# Tuning an antibody against NEQ431

The target is NEQ431, a UPF0215 protein from *Nanoarchaeum equitans*. Its site combines acidic and hydrophobic strand residues with neighboring loops and helices.

Target sequence: MKKFARFIGIDDGYFVRNVHKKTKLIGAITKHTILDGVLSREITIDGDDVSEKIIDMIKNSNHYYQIRGIILYGITFAGFNIADVELIYKNLGLPIIIVMERPPKDIFYKAIEKYKPNGIELIKKAGPIYKTKTPFGYTYYQVYGIDKDTASNIINNLAIVSKIPEPARVAHMIARGVTKGDSSKPRAGGDSNPGPAG

Starting antibody Fv: VH: QVQLQESGPGLVKPSETLSLTCTVSGGSISDYYVHWVRQAPGKGLEWLGVIYYSGSTDYNTPFTSRLTISVDTSKNQFSLKLSSVTAADTAVYYCARDETVREYGSGYIWEGYFDYWGQGTLVTVSS VL: EIVLTQSPDFQSVTPKEKVTITCRASQSIGSYIHWYQQKPDQSPKLLIKYASESFSGIPSRFSGSGSGTDFTLTINSLEAEDAATYYCQQSNSWPYTFGQGTKLEIK

Backbone model:
């Protein structure tokens, strides 16, 4: 039955801080690795509304009772709009897996302390960062409402083209496509970022 | 491709203000940070500070009272001013690009490496 | 402030030899170390990012490894054009810091 389980991957779209006030929040629902639905909301850049928007988007969808887990592409959305995994879990009853390409740098935590100090508590609620090996390298993750070994298996079952699981990877591509007009990352010097392929 | 080019006076008198400009061409500056790094003759590299295109800055601690980094987004130009210079400030000054990267999701911060450097400009502090 | 200590400060090497340069951080920096090559009168050139990821266009003879506090840059089968000064740089914490450099010369 795990092969046919539905997951929702969540990510936000392109934005320019100090220019845009809002960006898109995308939920990509997959049946295993096949896209089965797309949900959208808007969230405030550097705001506090991402948790409410995630809850509203999922709870008011036709897919709510079929979704078995939430895969967040990082804990931050639209800059420093930080997900409250405890609140999300309490309202939806769904396990949460946060995925990322690398553990955060020390300077990221310093930036939160300086610019979004109430976000430190939200980050602490997400618990320790684990890593799991995939065919595409190490994926770093946190869990809420699910044990780390089960989450590792889910990540490996859903990571088929990159170390980021398909629900989150597809959510990212859709979010960038609808906000920037092209899901591809602008070409820079070399292959420096192992994030989702465009 | 992205190119960075430093410009400014090569000679500055002690106690005066060193002023340099970094002009960025071949891309939008909204997608990366510009750092300033210097190298005294025959010495290693020293990081001075960083500016984001929005004007946010972080400075290396010894320079916080003397250093100002600014940006003019309409000209794709970054500026460095170092006040009250001494002979110890004689160096080649570089501007360097640090691309923005997603951190822990959408918290855009620094990649942390410098993929493009200007050619550097020597500034000599001499009476 | 994170201090990066490179070893050796200087090495005279024969072409086609394997060269290893080390960089030790004063505290753990994960994999947030980067390696640069600087030839006389030139700007630094990025070789390796994130400890082990080769930058675009860099010859395959250059490789990096390590995590935490101990890092290495390896040049397999050194070429004459590799005579330069090599720097490690950390980006885990402010301020960014560089190692003191390792100068390679050809015998």
């Amino acid at each position: 039955m795990k092969k046919f389980a539905r997951f929702i991957g969540i990510d936000d779209g392109y934005f320019v801080r100090n220019v845009h006030k809002k960006t898109k929040l995308i939920g990509a629902i997959t049946k295993h690795t096949i896209l089965d639905g797309v949900l959208s909301r808007e969230i405030t850049i550097d705001g506090d509304d991402v948790s409410e928007k995630i809850i509203d988007m999922i709870k008011n969808s036709n897919h709510y009772y079929q979704i078995r887990g939430i895969i967040l592409y990082g804990i931050t959305f639209a800059g420093f709009n930080i997900a409250d995994v405890e609140l999300i879990y309490k309202n939806l009853g769904l396990p949460i897996i946060i995925v990322m390409e690398r553990p955060p740098k020390d300077i990221f935590y310093k930036a939160i302390e300086k610019y979004k100090p109430n976000g430190i508590e939200l980050i602490k609620k997400a618990g320790p960062i684990y890593k799991t090996k995939t065919p595409f390298g190490y994926t770093y993750y946190q869990v809420y409402g699910i044990d780390k070994d089960t989450a590792s298996n889910i990540i490996n079952n859903l990571a088929i083209v990159s170390k980021i699981p398909e629900p989150a990877r597809v959510a990212h591509m859709i979010a960038r496509g609808v906000t920037k007009g092209d899901s591809s990352k602008p070409r820079a010097g070399g292959d420096s970022n192992p994030g989702p392929a465009g | 491709q992205v190119q960075l080019q430093e410009s400014g006076p090569g000679l500055v008198k002690p106690s005066e203000t060193l002023s340099l400009t970094c002009t960025v061409s071949g891309g939008s500056i909204s997608d990366y940070y510009v750092h300033w790094v210097r190298q005294a003759p025959g010495k290693g590299l020293e990081w001075l500070g960083v500016i984001y295109y929005s004007g946010s800055t972080d400075y290396n601690t010894p320079f916080t009272s003397r250093l100002t980094i600014s940006v003019d987004t309409s000209k794709n130009q970054f500026s460095l001013k170092l006040s009250s210079v001494t002979a110890a400030d004689t160096a080649v000054y570089y501007c360097a690009r640090d691309e923005t990267v997603r951190e822990y999701g959408s918290g855009y911060i620094w990649e942390g490496y410098f993929d493009y450097w200007g050619q550097g400009t020597l500034v000599t502090v001499s009476s | 402030e994170i201090v990066l200590t490179q070893s050796p400060d200087f090495q005279s090497v024969t072409p086609k030899e394997k060269v290893t340069i080390t960089c030790r951080a004063s505290q753990s920096i994960g994999s947030y170390i980067h390696w640069y090559q600087q030839k006389p009168d030139q700007s630094p050139k990025l070789l390796i990012k994130y400890a082990s990821e080769s930058f675009s266009g860099i010859p395959s003879r250059f490789s990096g490894s390590g995590s935490g506090t101990d890092f290495t840059l390896t040049i397999n089968s050194l070429e004459a054009e590799d005579a330069a000064t090599y720097y490690c740089q950390q980006s885990n914490s402010w301020p960014y810091t560089f190692g003191q450099g390792t100068k390679l010369e050809i015998k």

Every structure and outcome here is computed, and none comes from a binding experiment. Numbering runs sequentially along each chain. Antibody residues are marked VH or VL, and unmarked residues belong to the target. Each variant is made from the best design so far, the baseline, and compared with it.

## 1. VH D31Y and E111K

VH Asp31 grazes Tyr14, and VH Glu111 grazes Lys105. What happens when these acids become tyrosine and lysine?

The pair is computed to be neutral, so the baseline stands. VH Tyr31 rests against Val16, Gly190 and Asp191, and VH Lys111 hydrogen-bonds to the Ala188 backbone. VH Ile109 loses its hydrophobic contacts with Ile107 and Phe108, which may cancel the gains.

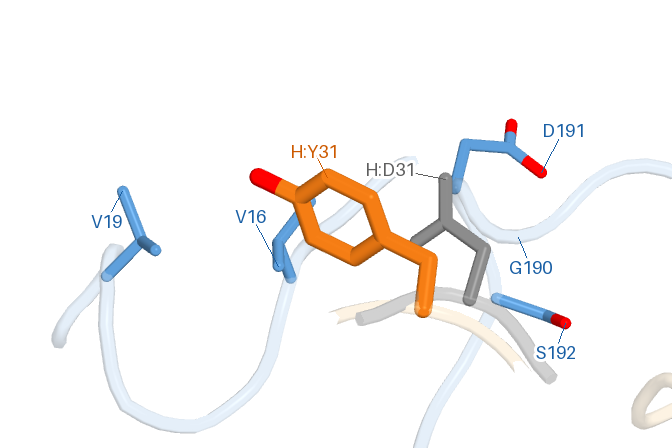
VH D31Y near Val16, Gly190 and Asp191, with the old binder laid onto the new pose, the old side chain gray, the new one orange and target residues blue. In every panel, a dashed line is a polar contact in that particular model; the discussion ignores those that don't recur across predictions.

## 2. VH V101T and R102K

VH Val101 brushes Lys105, while VH Arg102 forms a salt bridge with Asp11 and leans on His172. Do two conservative mutations matter here?

They are computed to be strongly favorable, and both enter the baseline. VH Lys102 bridges Asp11 and Asp12 and lies against Tyr73 and His172, while VH Thr101 only skims Lys185. Lysine's compact charged tip plausibly suits the adjacent acids, although the pose also moves.

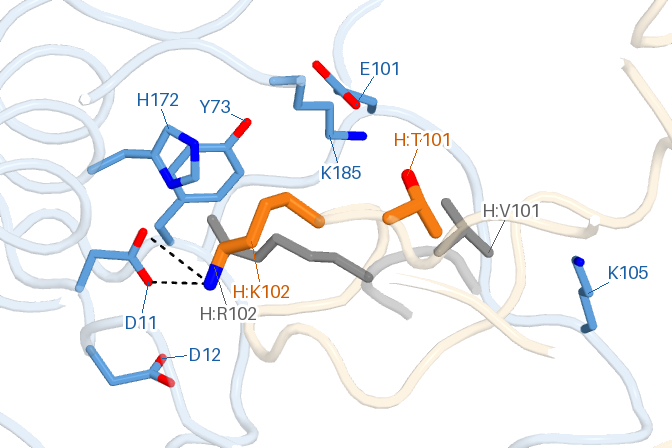
VH R102K and V101T with Asp11, Asp12, Tyr73, His172 and Lys185.

## 3. VL G30S and S31N

Neither VL Gly30 nor VL Ser31 has a steady target contact. What do larger polar residues do here?

This variant is computed to be strongly unfavorable and is dropped. Both new residues just reach Pro103. The antibody shifts, breaking the bridge from VH Lys102 to Asp12 and a hydrogen bond from VL Asn92 to Asp106, which may explain the cost.

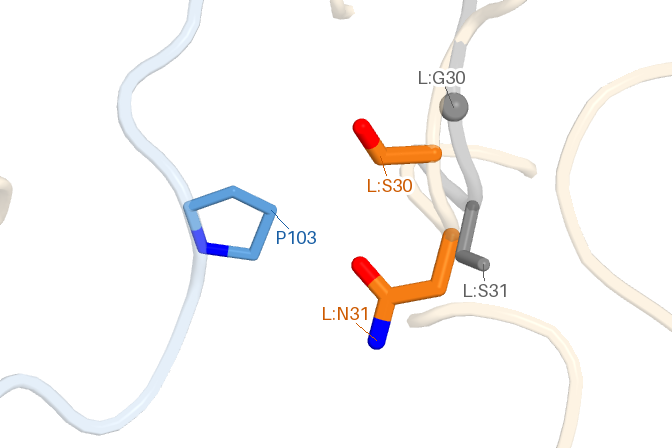
VL G30S and S31N beside Pro103.

## 4. VH S54E and T101V

VH Ser54 hydrogen-bonds to Asn18 through its backbone, and VH Thr101 skims Lys185. What if the first becomes glutamate and the second returns to valine?

The computed effect is neutral, and neither mutation is kept. VH Glu54 sits against Asn18, while VH Val101 remains marginal. That valine is tolerated suggests VH Lys102 drove the earlier gain.

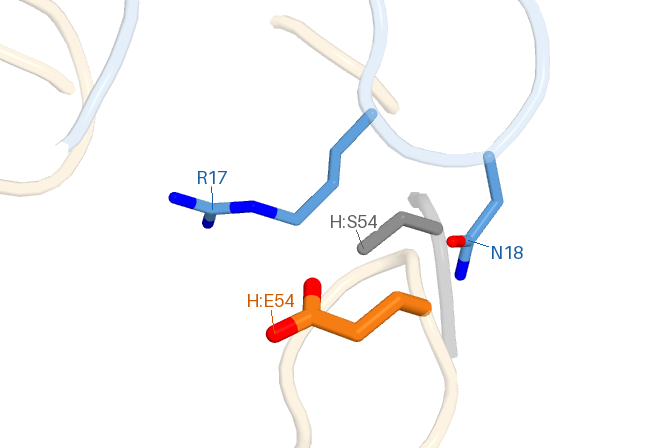
VH S54E beside Arg17 and Asn18.

## 5. VH Y104F, Y108E and Y116L

VH Tyr104 nestles among Ile75, Met100, Pro104 and Phe108. VH Tyr108 meets Phe80, and VH Tyr116 hydrogen-bonds to the Arg187 backbone. How does replacing all three play out?

It is computed to make little difference, so the tyrosines stay. In a shifted pose, VH Phe104 moves to Tyr73, Glu101 and Ala197, VH Glu108 pairs with Lys105, and VH Leu116 loses touch. One set of contacts seems to substitute for another.

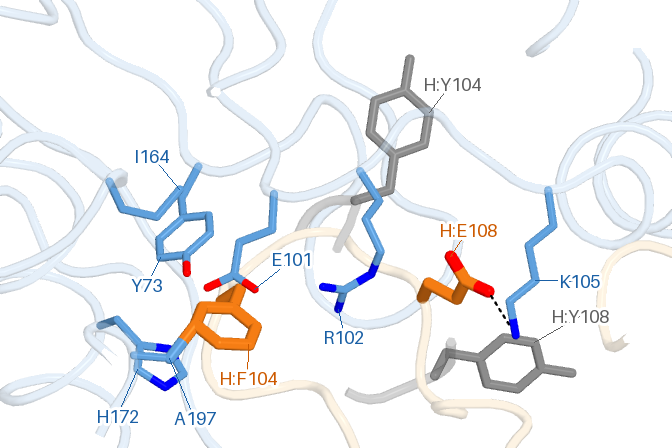
VH Y104F and Y108E near Tyr73, Glu101 and Lys105, with the old binder laid onto the new pose.

## 6. VH T100E, Y108W and W110F with VL G30D

VH Thr100 makes a backbone hydrogen bond to Lys185, and VH Tyr108 meets Phe80. VH Trp110 contacts Lys105 and Ile107, while VL Gly30 has no partner. What comes of changing all four?

The combination is computed to be favorable and becomes the baseline. VH Glu100 forms a salt bridge with Arg187, VH Trp108 spans Arg17, Phe80 and Tyr115, and VL Asp30 meets Pro103. VH Phe110 keeps the backbone bond to Lys105 but releases Ile107. The added charge pair and broader ring may help, though neither is tested alone.

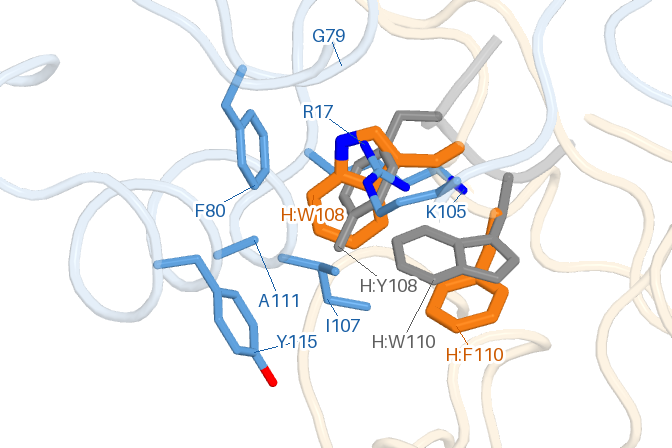
VH Y108W and W110F with Arg17, Phe80, Lys105, Ile107 and Tyr115.

## 7. VH V50Y and E103Q with VL D30G

VH Val50 has no steady contact, VH Glu103 forms a salt bridge with Lys105, and VL Asp30 touches Pro103. What follows from adding a ring and removing both acids?

The result is computed to be unfavorable, leaving the baseline unchanged. VH Gln103 contacts Pro104, Phe108 and the Lys105 backbone, while VH Tyr50 and VL Gly30 find no partner. The lost salt bridge is one plausible cause.

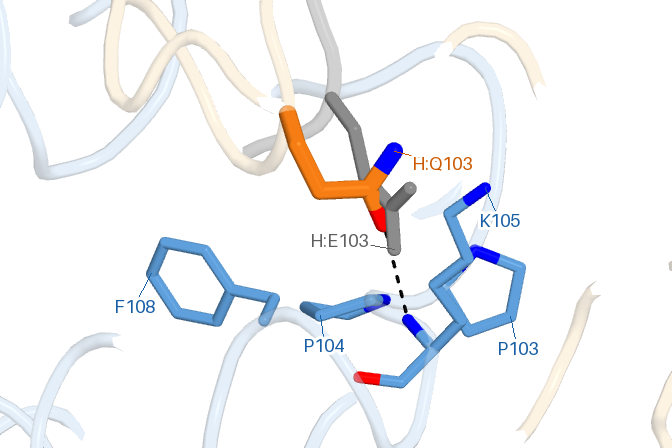
VH E103Q with Pro104, Lys105 and Phe108.

## 8. VH T101Y with VL D30G

VH Thr101 now lacks a steady contact, and VL Asp30 still touches Pro103. How does enlarging one and shrinking the other fare?

Computed to be unfavorable, this pair is set aside. VH Tyr101 scarcely reaches Arg187, VL Gly30 leaves Pro103, and VH Trp108 slips off Tyr115. The bulky ring may disturb the loop while adding little contact.

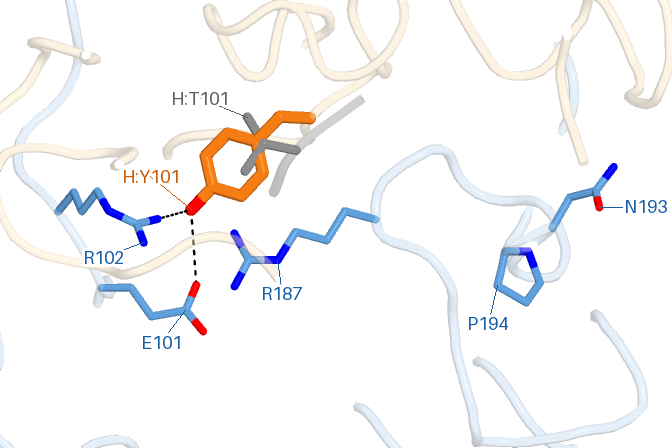
VH T101Y near Glu101, Arg102 and Arg187.

## 9. VH S30T, S54T and D58E

VH Ser30 and VH Ser54 lightly touch Val16 and Asn18, respectively, and VH Asp58 pairs with Lys114. Does one more carbon on each change anything?

Overall the variant is computed to be neutral and is not adopted. VH Thr30 hydrogen-bonds to Tyr14 and presses on Val16, VH Thr54 stays peripheral, and VH Glu58 keeps the salt bridge. VH Tyr104 loses a backbone bond to Thr76 and its packing against Gln142, perhaps offsetting the gains.

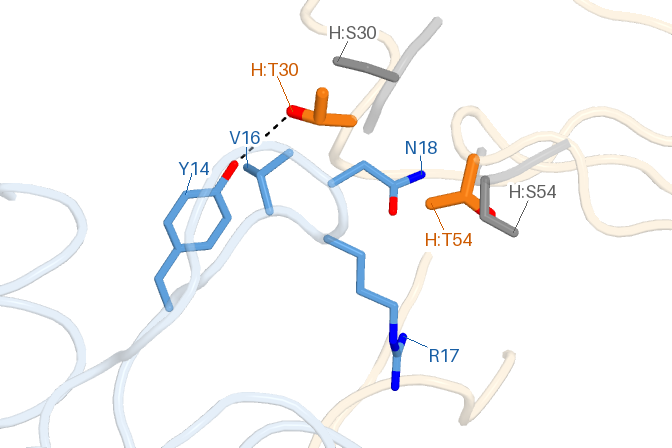
VH S30T and S54T with Tyr14, Val16, Arg17 and Asn18.

## 10. VH S54T and S56D

VH Ser54 brushes Asn18, and VH Ser56 brushes Tyr115. What do threonine and aspartate make of this edge?

These mutations are computed to be neutral too, so the serines remain. VH Asp56 hydrogen-bonds to Tyr115, while VH Thr54 hardly engages Asn18. The contacts do not explain why the added bond brings no benefit.

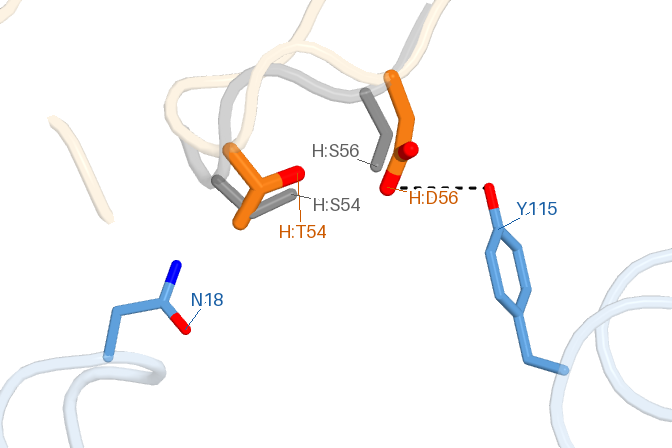
VH S56D and S54T beside Tyr115 and Asn18.

## 11. VH S30T and S54T with VL D30G

VH Ser30 and VH Ser54 still graze Val16 and Asn18, and VL Asp30 rests on Pro103. What if both threonines arrive with the VL glycine?

Together they are computed to be favorable, and all three join the baseline. VH Thr30 again engages Tyr14 and Val16, VH Thr54 stays marginal, and VL Gly30 is free. VH Tyr53 gains contacts with Val16 and the Arg17 backbone, and VH Ser106 gains a backbone bond with Gly79. Each mutation has appeared before without a gain, so the benefit probably depends on the combination.

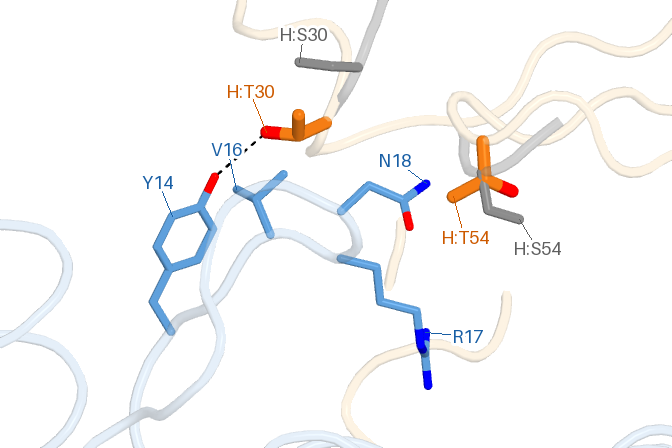
VH S30T and S54T beside Tyr14, Val16, Arg17 and Asn18.

## 12. VH I29F, T30S and T54S

VH Ile29 has no steady contact, VH Thr30 holds Tyr14 and Val16, and VH Thr54 skims Arg17 and Asn18. What happens when the serines return alongside a phenylalanine?

The change is computed to be slightly unfavorable and is discarded. VH Phe29 finds no partner, and both serines make only glancing contact. The contacts just gained by VH Tyr53 and VH Ser106 disappear, suggesting that the threonines help seat this pose.

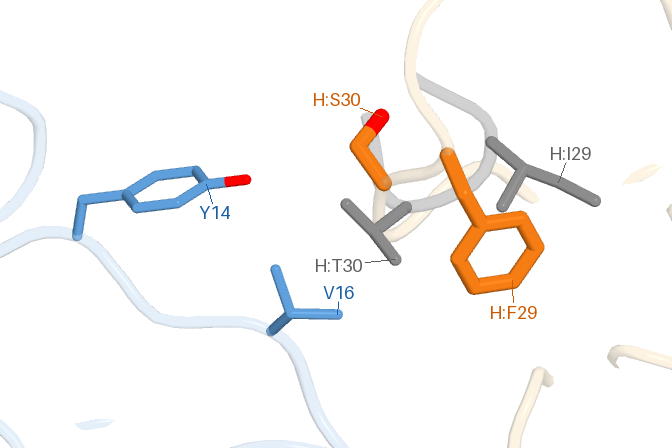
VH T30S and I29F near Tyr14 and Val16.

## 13. VH G105Y and G112E

VH Gly105 lightly touches Tyr73, Gly74 and Thr76, and VH Gly112 grazes Lys105. What does giving them side chains do?

It is computed to be strongly unfavorable, so both glycines stay. VH Tyr105 lies against Ile75, Met100, Pro104 and Phe108, the usual partners of VH Tyr104, and VH Glu112 pairs with Lys105. However, VH Lys102 loses its bridge to Asp11, and VH Thr30 leaves Val16. Added bulk or reduced flexibility probably displaces more valuable contacts.

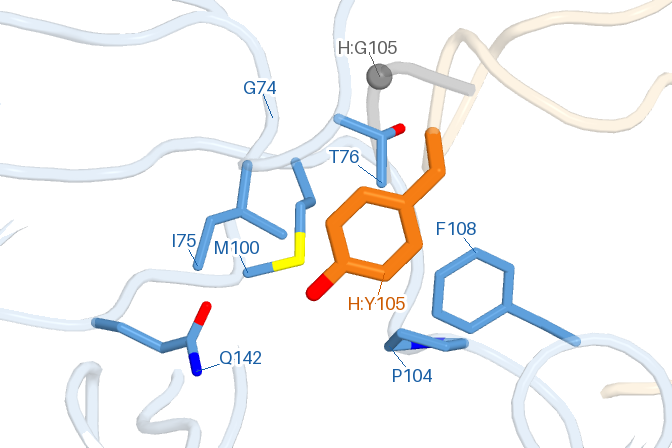
VH G105Y among Gly74, Ile75, Thr76, Met100, Pro104 and Phe108.

## 14. VH S106L and W108F

VH Ser106 makes backbone hydrogen bonds with Thr76 and Gly79, and VH Trp108 now rests on Phe15. How do leucine and phenylalanine compare?

They are computed to be slightly unfavorable and are not retained. VH Leu106 reaches Phe80, Phe108 and Ile112, while VH Phe108 meets Arg17, Phe80 and Tyr115. VH Lys102 loses both salt bridges, a cost the new packing may only partly repay.

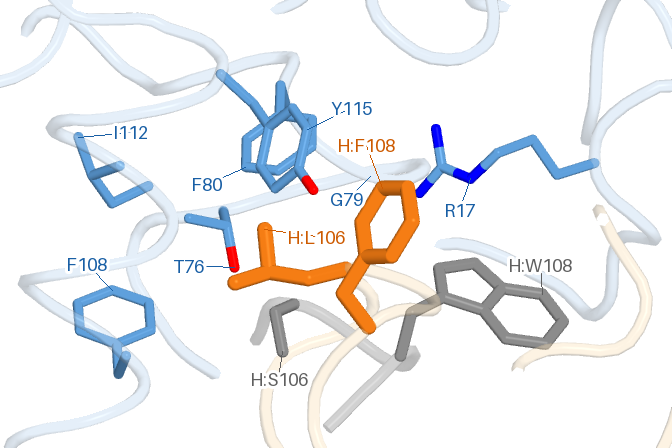
VH S106L and W108F with Arg17, Phe80, Phe108, Ile112 and Tyr115.

## What the target wants

Variant 11 is the best design, computed to be far more favorable than the start, with a confidently predicted interface. It carries VH S30T, S54T, T100E, V101T, R102K, Y108W and W110F, and its VL is unchanged.

Final sequence: VH: QVQLQESGPGLVKPSETLSLTCTVSGGSITDYYVHWVRQAPGKGLEWLGVIYYTGSTDYNTPFTSRLTISVDTSKNQFSLKLSSVTAADTAVYYCARDEETKEYGSGWIFEGYFDYWGQGTLVTVSS VL: EIVLTQSPDFQSVTPKEKVTITCRASQSIGSYIHWYQQKPDQSPKLLIKYASESFSGIPSRFSGSGSGTDFTLTINSLEAEDAATYYCQQSNSWPYTFGQGTKLEIK

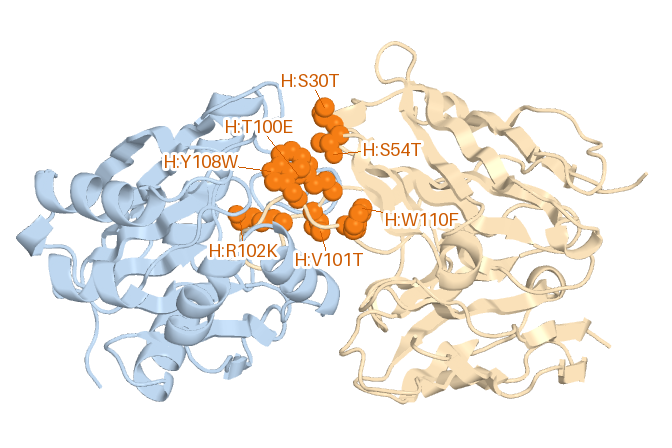
The final complex, with the target pale blue, the binder pale orange and side chains that differ from the start as orange spheres.

The predictions favor an interface centered on CDR-H3. VH Lys102 supplies a positive charge for Asp11 and Asp12, and VH Glu103 a negative one for Lys105. VH Tyr104 lays a ring against Ile75, Met100, Pro104 and Phe108, although one alternative arrangement does about as well. Small residues at VH 105 and 106 appear to suit the loop's backbone bonds to Thr76 and Gly79.

Around that center, the favored design places VH Thr30, VH Tyr53 and VH Trp108 along the loop from Tyr14 to Arg17. VL Glu53 pairs with Arg102, and VL aromatic rings cover Arg102 and Ile107. The predictions argue against jointly enlarging VH 105 and 112 or VL 30 and 31, and against gaining contacts at the expense of the VH Lys102 salt bridges.